# Mutating a minibinder against a response regulator receiver domain

The target was a response regulator receiver domain-containing protein from Azospirillaceae, and the sequence used may represent only one domain of it. The site lay along an exposed helix, from R24 to R36, and extended onto the neighbouring segment from P122 to W125.

Target sequence: MSIENTAVSAAPAATRVLVAEDNRVNRELILAVLRRLGYDATGAADGAEAIALFDAAAPPFELVLLDLHMPGVGGAEAARELHGRPAPAGRSRPVPLVLMTAETDVIDHLTTGLFAGYVAKPLVWNDLDTLIRRLVAME

The starting design was a 72-residue minibinder that met this site with two helices.

Starting binder sequence: SDEAKEDFTEFAVQVLKFMEKNKGDMSREAQKEIASDLMDEFLEEYRKKDGDFSEDEREYFRETKKNALEMI

Folding the sequences together gives this model.
Amino acid sequence: MSIENTAVSAAPAATRVLVAEDNRVNRELILAVLRRLGYDATGAADGAEAIALFDAAAPPFELVLLDLHMPGVGGAEAARELHGRPAPAGRSRPVPLVLMTAETDVIDHLTTGLFAGYVAKPLVWNDLDTLIRRLVAME
Amino acid sequence: SDEAKEDFTEFAVQVLKFMEKNKGDMSREAQKEIASDLMDEFLEEYRKKDGDFSEDEREYFRETKKNALEMI
Repeated sequence: MSIENTAVSAAPAATRVLVAEDNRVNRELILAVLRRLGYDATGAADGAEAIALFDAAAPPFELVLLDLHMPGVGGAEAARELHGRPAPAGRSRPVPLVLMTAETDVIDHLTTGLFAGYVAKPLVWNDLDTLIRRLVAME
Repeated sequence: SDEAKEDFTEFAVQVLKFMEKNKGDMSREAQKEIASDLMDEFLEEYRKKDGDFSEDEREYFRETKKNALEMI
């Protein structure tokens, strides 16, 4: 008997997203938008906090949004550190990292292989939602 | 506090910029509902972290939110 073991219509747990953005007002807007889209969003004020929160998370984050320019540990530096982390238990791929940037030339950052995608600022929430859903589904 | 008032005023401006970018075919009523929800969430998260607001702060937020929504 080949069967789906369960036909449960319960909503799945919200996708956990980490956001690194140094400006408090901008960080809170991004978090509020993600939560309205149905994500479980956590904020970090810089790259060092993002790494610490990432490593401490239980259950793990499923996607990380990194602002490119942050004081101290910037987005590219944080991405290099996080890129080396192993895939979470039960997953075949490491947690995807997404670049958030106002920069018009993002190609140099995408060619490093550290980022699975990017979002331009100011945010277009439908594009953000589509990107997150696609990257998380590739798990 | 003056910091909370300043942060909320800046947040309201960022919500207006966000709505302008994202409104598409959305009715003004729908835009105001989303903007209102974003501003309410900001104040609730601020309250959770920084403590309850004074009556003076609550009045400032109410008027600032009203003014921001009227610009939509």

All structures and binding outcomes here were computed predictions, and none was measured experimentally. In each round, a script introduced one or more mutations into the template, meaning the best design so far, and the variant was compared with it. All mutations were in the binder.

## The face of the target helix and its flanks

In round 1, Q14L improved predicted binding. The original glutamine, on the binder's first helix, only grazed target V25, N26 and L29, whereas leucine packed against V25 and N26. A nonpolar side chain probably suited the valine surface better than an amide did. This variant became the template.

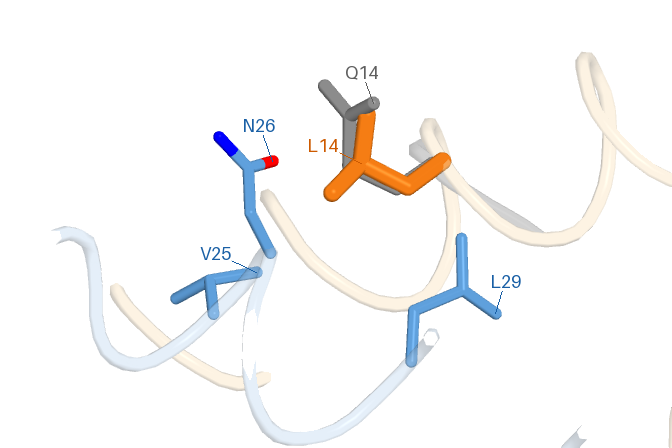
Q14L beside target V25, N26 and L29, with the old side chain in gray, the new one in orange and target residues in blue. The close-ups each come from a single predicted structure, whose polar contacts are dashed; the discussion ignores those that don't recur across predictions.

In round 2, L38F rendered the binder more potent in the prediction. Leucine, on the second helix, had rested on target A32 and V33. Phenylalanine kept both and reached L29 and R36, while binder L14 and F18 also settled against target L29. The larger ring appeared to fill out a shared hydrophobic core, and it was carried forward.

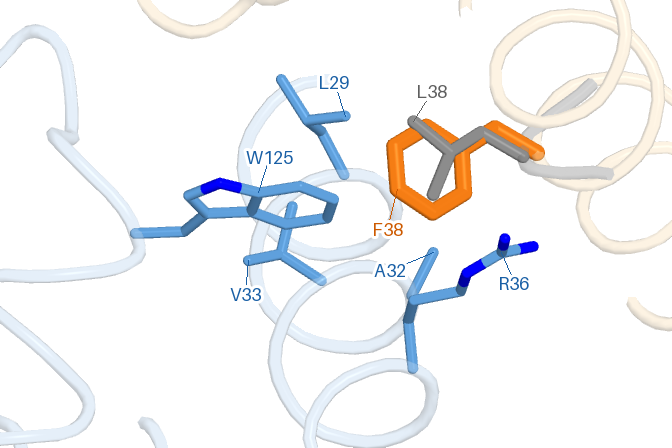
L38F with target L29, A32, V33, R36 and W125.

In round 3, the predicted affinity of F11M/F18Y/N22A/I34T was severely compromised. Binder M11 lacked the former contact with target E28, Y18 exchanged W125 for P122 and L123, and T34 no longer reached R36. Alanine at position 22 could not reproduce asparagine's hydrogen bonds to the backbone of target L123 and W125. Binder E41 also lost its contacts. New packing elsewhere evidently did not compensate, although no single mutation could be blamed.

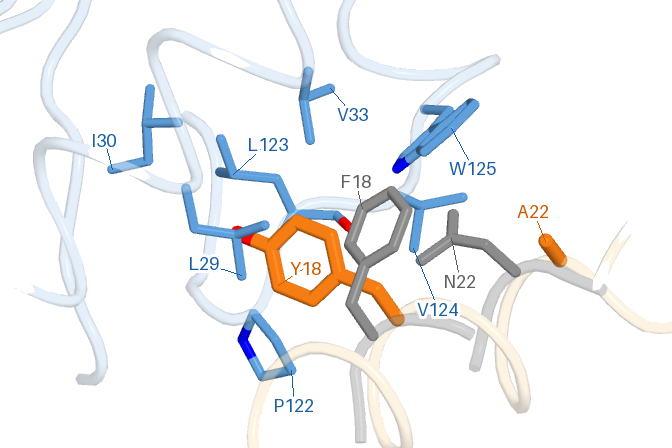
F18Y and N22A near target L29, V33 and P122 to W125.

In round 4, M19I/S36A/E41F/E45R was likely an improvement, and it became the template. Binder positions 19 and 36 had no steady target contact before or after. F41 gave up glutamate's salt bridge to target R35 but packed on L31, A32 and R35, and binder D37 took up a bridge to that arginine. R45 paired with target E28, replacing a like charge that had scarcely touched it. Binder L14 lost target L29, and binder I34 lost target R36. Broader packing and better charge matching plausibly explained the gain, but the mutations were not tested separately.

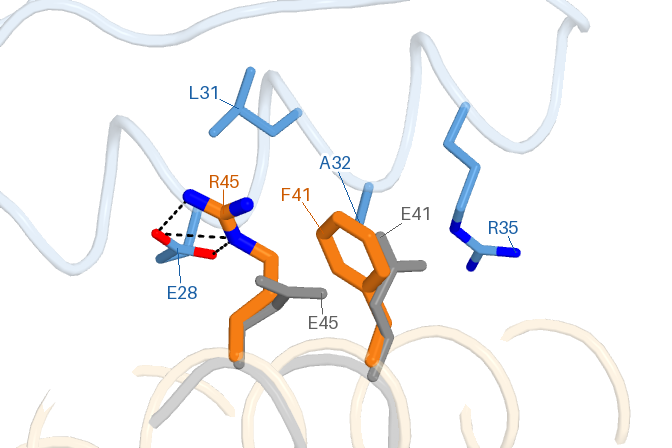
E41F and E45R facing target E28, L31, A32 and R35.

In round 5, with the reversion F38L in place, the target was predicted to be engaged about as well as by the template. Leucine held target A32 and V33 but lost L29 and R36, and binder D37 gained a backbone hydrogen bond with target R35. The ring's earlier advantage thus seemed to depend on context, perhaps because binder F41 now packed nearby. The template kept F38.

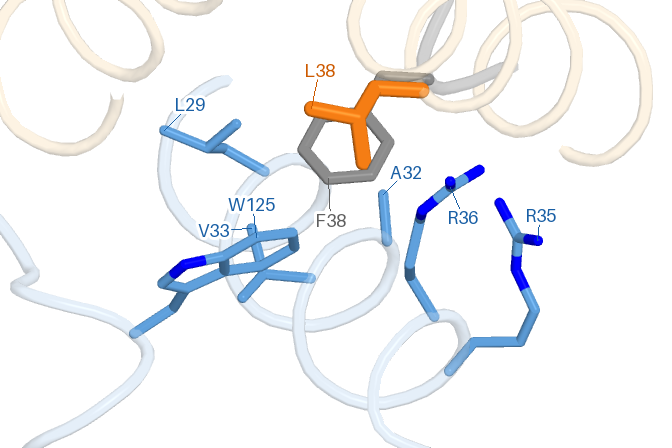
F38L among target L29, A32, V33, R35, R36 and W125.

In round 6, the F11W variant was predicted to associate less readily than the template. Tryptophan retained phenylalanine's packing on target V25, E28 and L29 and added A32, while binder L14 shifted from target N26 to L29. The contacts did not clearly explain the decline, though the bulkier ring may have disturbed a close fit. F11 was retained.

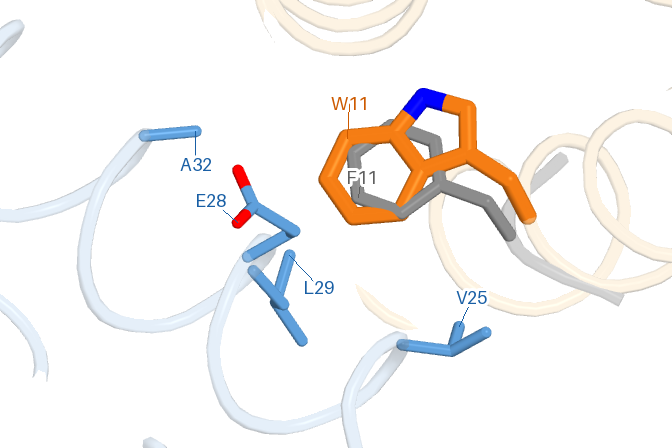
F11W against target V25, E28, L29 and A32.

In round 7, D7L/F18L/N22M/F38Y greatly worsened predicted binding, and the variant could not be reliably placed on the target. In the template, binder D7 lay on target V25, F18 and F38 shared L29 and V33, and N22 bonded to the target backbone. Losing a ring and an amide while adding a hydroxyl to the core could each have been costly, but their effects could not be separated.

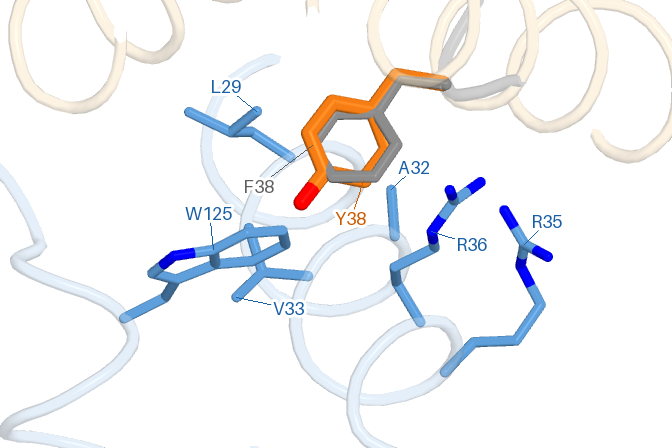
F38Y, with the variant laid onto the template's pose, near target L29, A32, V33 and R36.

## The polar rim

In round 8, D50S left the binder's predicted potency essentially unchanged. Aspartate had formed a salt bridge with target R24, and serine made no steady contact. Binder D7 paired with R24 instead, which may have offset the loss. Like every variant that merely matched the template, this one was not adopted.

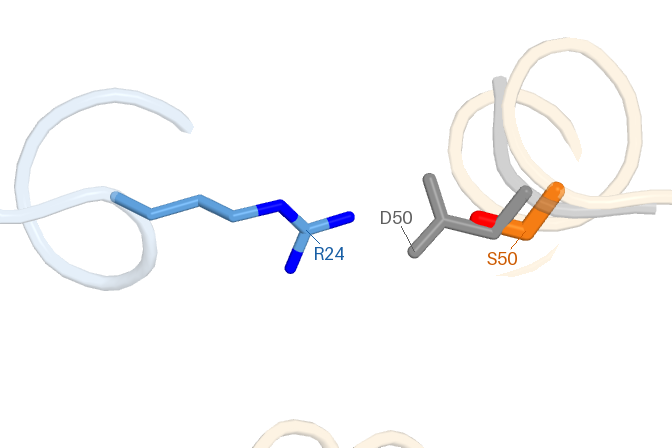
D50S near target R24.

In round 9, predicted affinity was unaltered by K21N. Lysine, on the first helix, had packed against target P122 and V124, while the shorter asparagine only brushed P122. That peripheral packing apparently contributed little.

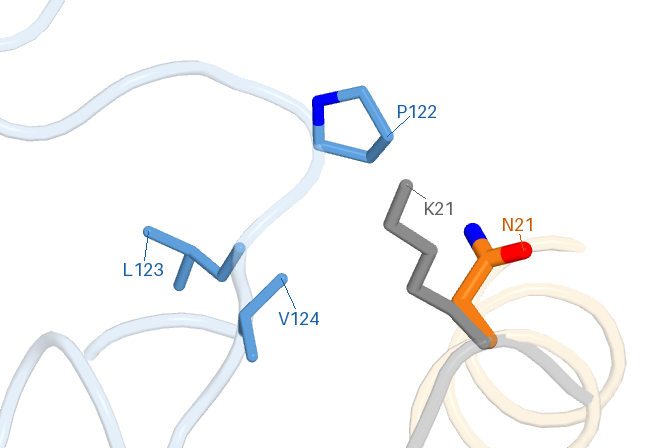
K21N beside target P122, L123 and V124.

In round 10, D37E was likely a wash. Aspartate had bridged target R35 and R36, whereas glutamate paired only with R36, and binder I34 regained its packing on that arginine. Either acid seemed adequate beside this positively charged patch.

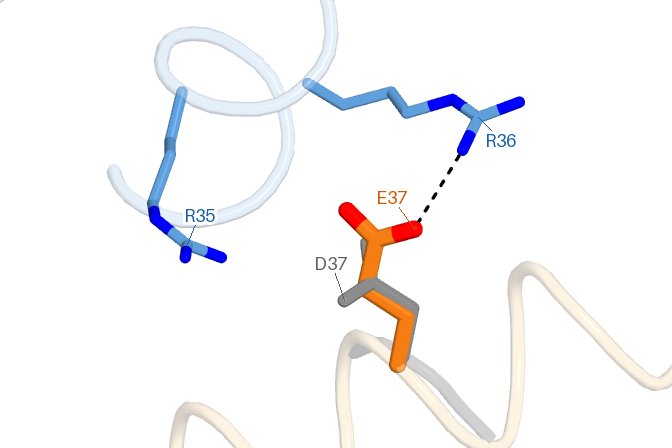
D37E facing target R35 and R36.

In round 11, the binder carrying D7N was expected to engage the target as well as the template did. Asparagine packed on target V25 just as aspartate had. The two are similar in shape, and the charge appeared dispensable in this background.

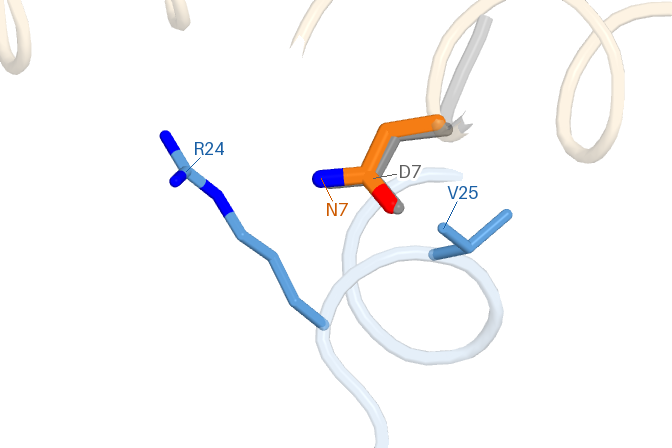
D7N near target R24 and V25.

## Side chains around target V25, L29 and A32

In round 12, the F38N variant was predicted to associate far less readily than the template, and no dependable binding arrangement emerged. Phenylalanine had covered target L29, A32, V33 and R36. Because leucine had been tolerated here, the likely cause was a small polar amide on a surface that needed hydrophobic cover, rather than loss of the ring itself.

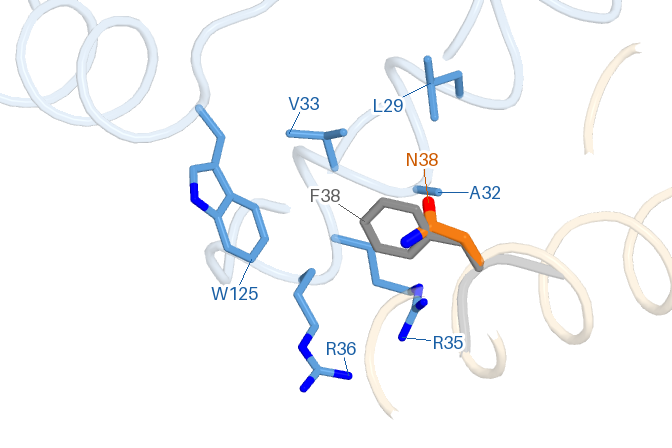
F38N, superimposed on the template's pose, with target L29, A32, V33 and R36.

In round 13, predicted binding held steady with L14I. Isoleucine kept the packing on target V25 and traded N26 for L29. Either branched aliphatic side chain seemed to serve, consistent with nonpolar character being what the starting glutamine had lacked.

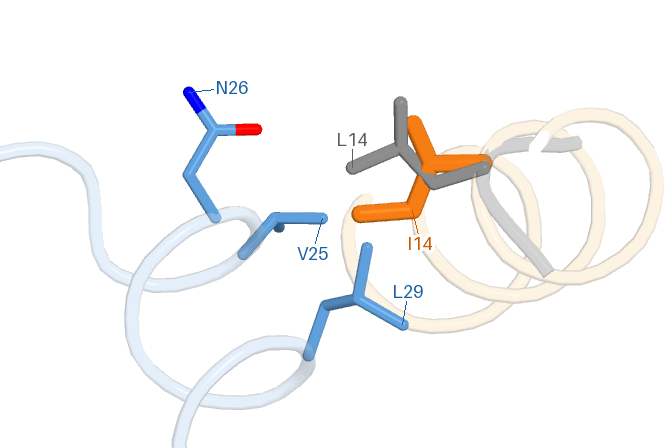
L14I beside target V25, N26 and L29.

In round 14, F11K made the binder much less potent in the prediction, leaving its position on the target uncertain. The template's ring had lain across target V25, E28 and L29. Lysine might in principle have paired with E28, but it probably sacrificed broad packing and brought a charge against the nonpolar V25 and L29. The template was unchanged.

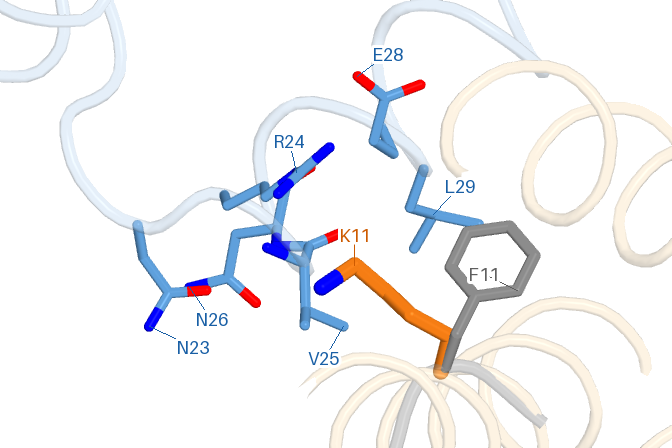
F11K, overlaid on the template's pose, near target V25, E28 and L29.

In round 15, E10Q/D37G/F38V/Y46F sharply reduced predicted affinity. Binder Q10 and F46 preserved the packing on target V25 and R24, respectively. Glycine at position 37 lost the salt bridges to target R35 and R36, and valine at position 38 reached only A32. These adjacent losses were the most plausible cause, possibly compounded by glycine's tendency to destabilize helices, but neither mutation was tested alone.

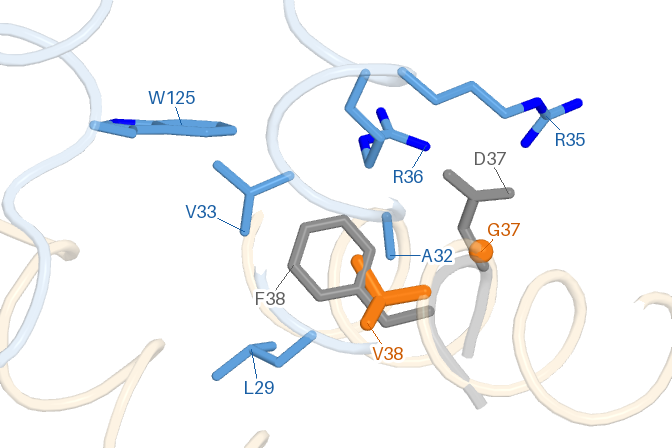
F38V and D37G opposite target L29, A32, V33, R35 and R36.

In round 16, F41Y was predicted to make no real difference. Tyrosine packed on target L31, A32 and R35 as phenylalanine had. The position probably lay close enough to solvent to accommodate a hydroxyl, without benefiting from it.

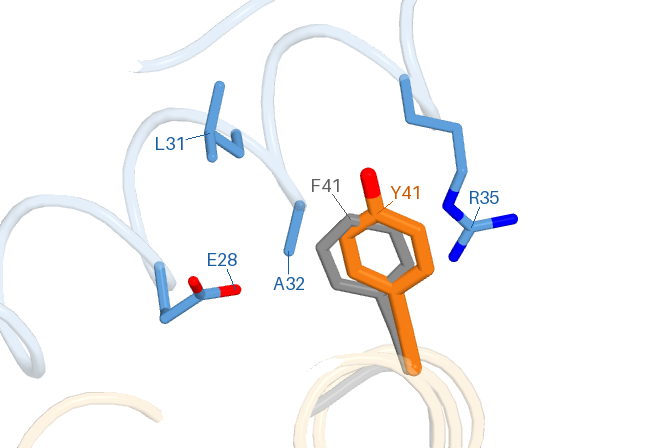
F41Y with target E28, L31, A32 and R35.

In round 17, with L14F/K21R/R45F/Y46F in place, modelled engagement of the target was far poorer than with the template. Binder F14 still packed on target V25 and N26, and R21 added a hydrogen bond to the P122 backbone. F45 touched target E28 but could not form a salt bridge, and F46 barely reached R24. Elsewhere, binder F18 lost target L29 and binder D50 lost target R24, while new contacts formed with target R24, W125 and N126. Crowding at position 14 or the missing charge pair at 45 may have contributed, but the round could not distinguish them.

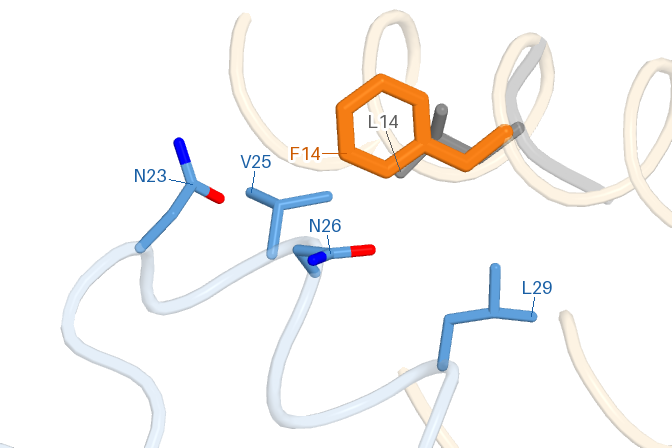
L14F near target N23, V25, N26 and L29.

## The end of the site at target R24 and V25

In round 18, the E10Q variant was predicted to associate as readily as the template. Glutamine maintained glutamate's packing on target V25, so the charge seemed unnecessary. This also made E10Q an unlikely cause of the decline in round 15.

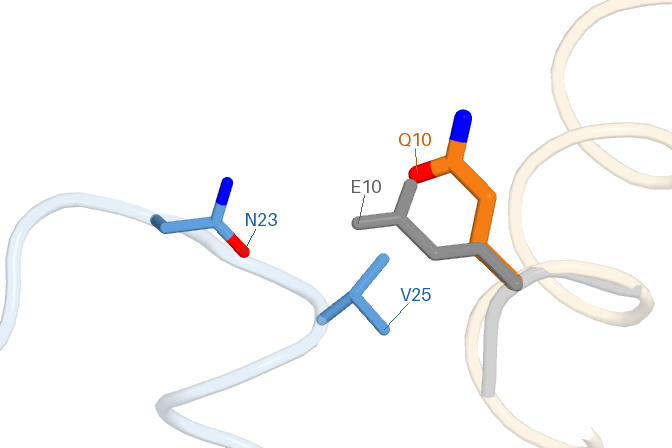
E10Q beside target N23 and V25.

In round 19, Y46H left predicted binding about level. Histidine lost tyrosine's packing on target R24, and the salt bridge from binder D50 disappeared as well. Binder E3 and D7 paired with the arginine instead, suggesting again that it could accept alternative acidic partners.

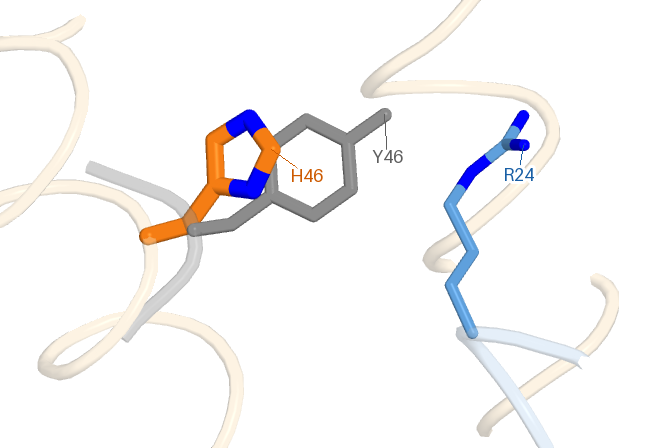
Y46H near target R24.

## The interface as a whole

The best design was the template established in round 4, which carried Q14L/M19I/S36A/L38F/E41F/E45R. Its predicted binding was far better than that of the starting design, and its interface was modelled with confidence.

Final binder sequence: SDEAKEDFTEFAVLVLKFIEKNKGDMSREAQKEIAADFMDFFLERYRKKDGDFSEDEREYFRETKKNALEMI

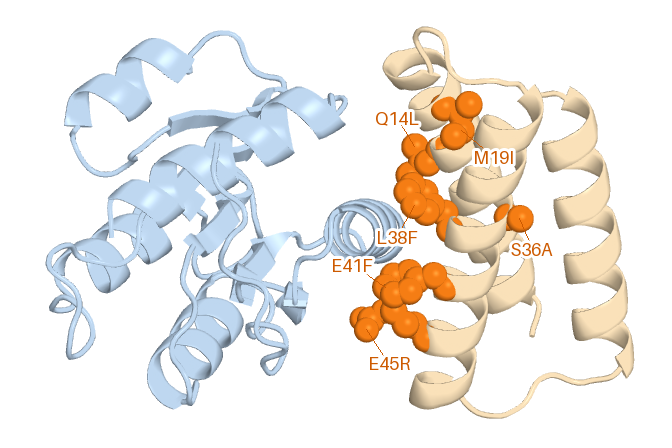
The final complex, with the target in pale blue, the binder in pale orange and side chains that differ from the start as orange spheres.

The predictions favored well-fitted hydrophobic cover over target V25, L29, A32 and V33. The clearest requirements were phenylalanine at binder position 11, leucine or isoleucine at 14, and phenylalanine at 38, where leucine also sufficed in the later background. An aromatic residue at 41, either phenylalanine or tyrosine, extended that cover to target L31.

Around this core, the favored design placed binder R45 opposite target E28 and an acid at binder position 37 beside target R35 and R36. Binder F18 packed on target L29, V33 and W125, and binder N22 bonded to the backbone of target L123 and W125. F18, N22 and R45 were replaced only in combination with other mutations, so keeping them was prudent rather than demonstrably necessary. Binder positions 7, 10, 21, 46 and 50 each tolerated a polar replacement, without predicted gain.

The predictions argued against lysine or tryptophan at position 11, glutamine at 14 and asparagine at 38. They also cautioned, less directly, against shrinking positions 37 and 38 together. Above all, they favored nonpolar side chains of suitable size against the middle of the target helix, with charged and polar groups kept to its edges.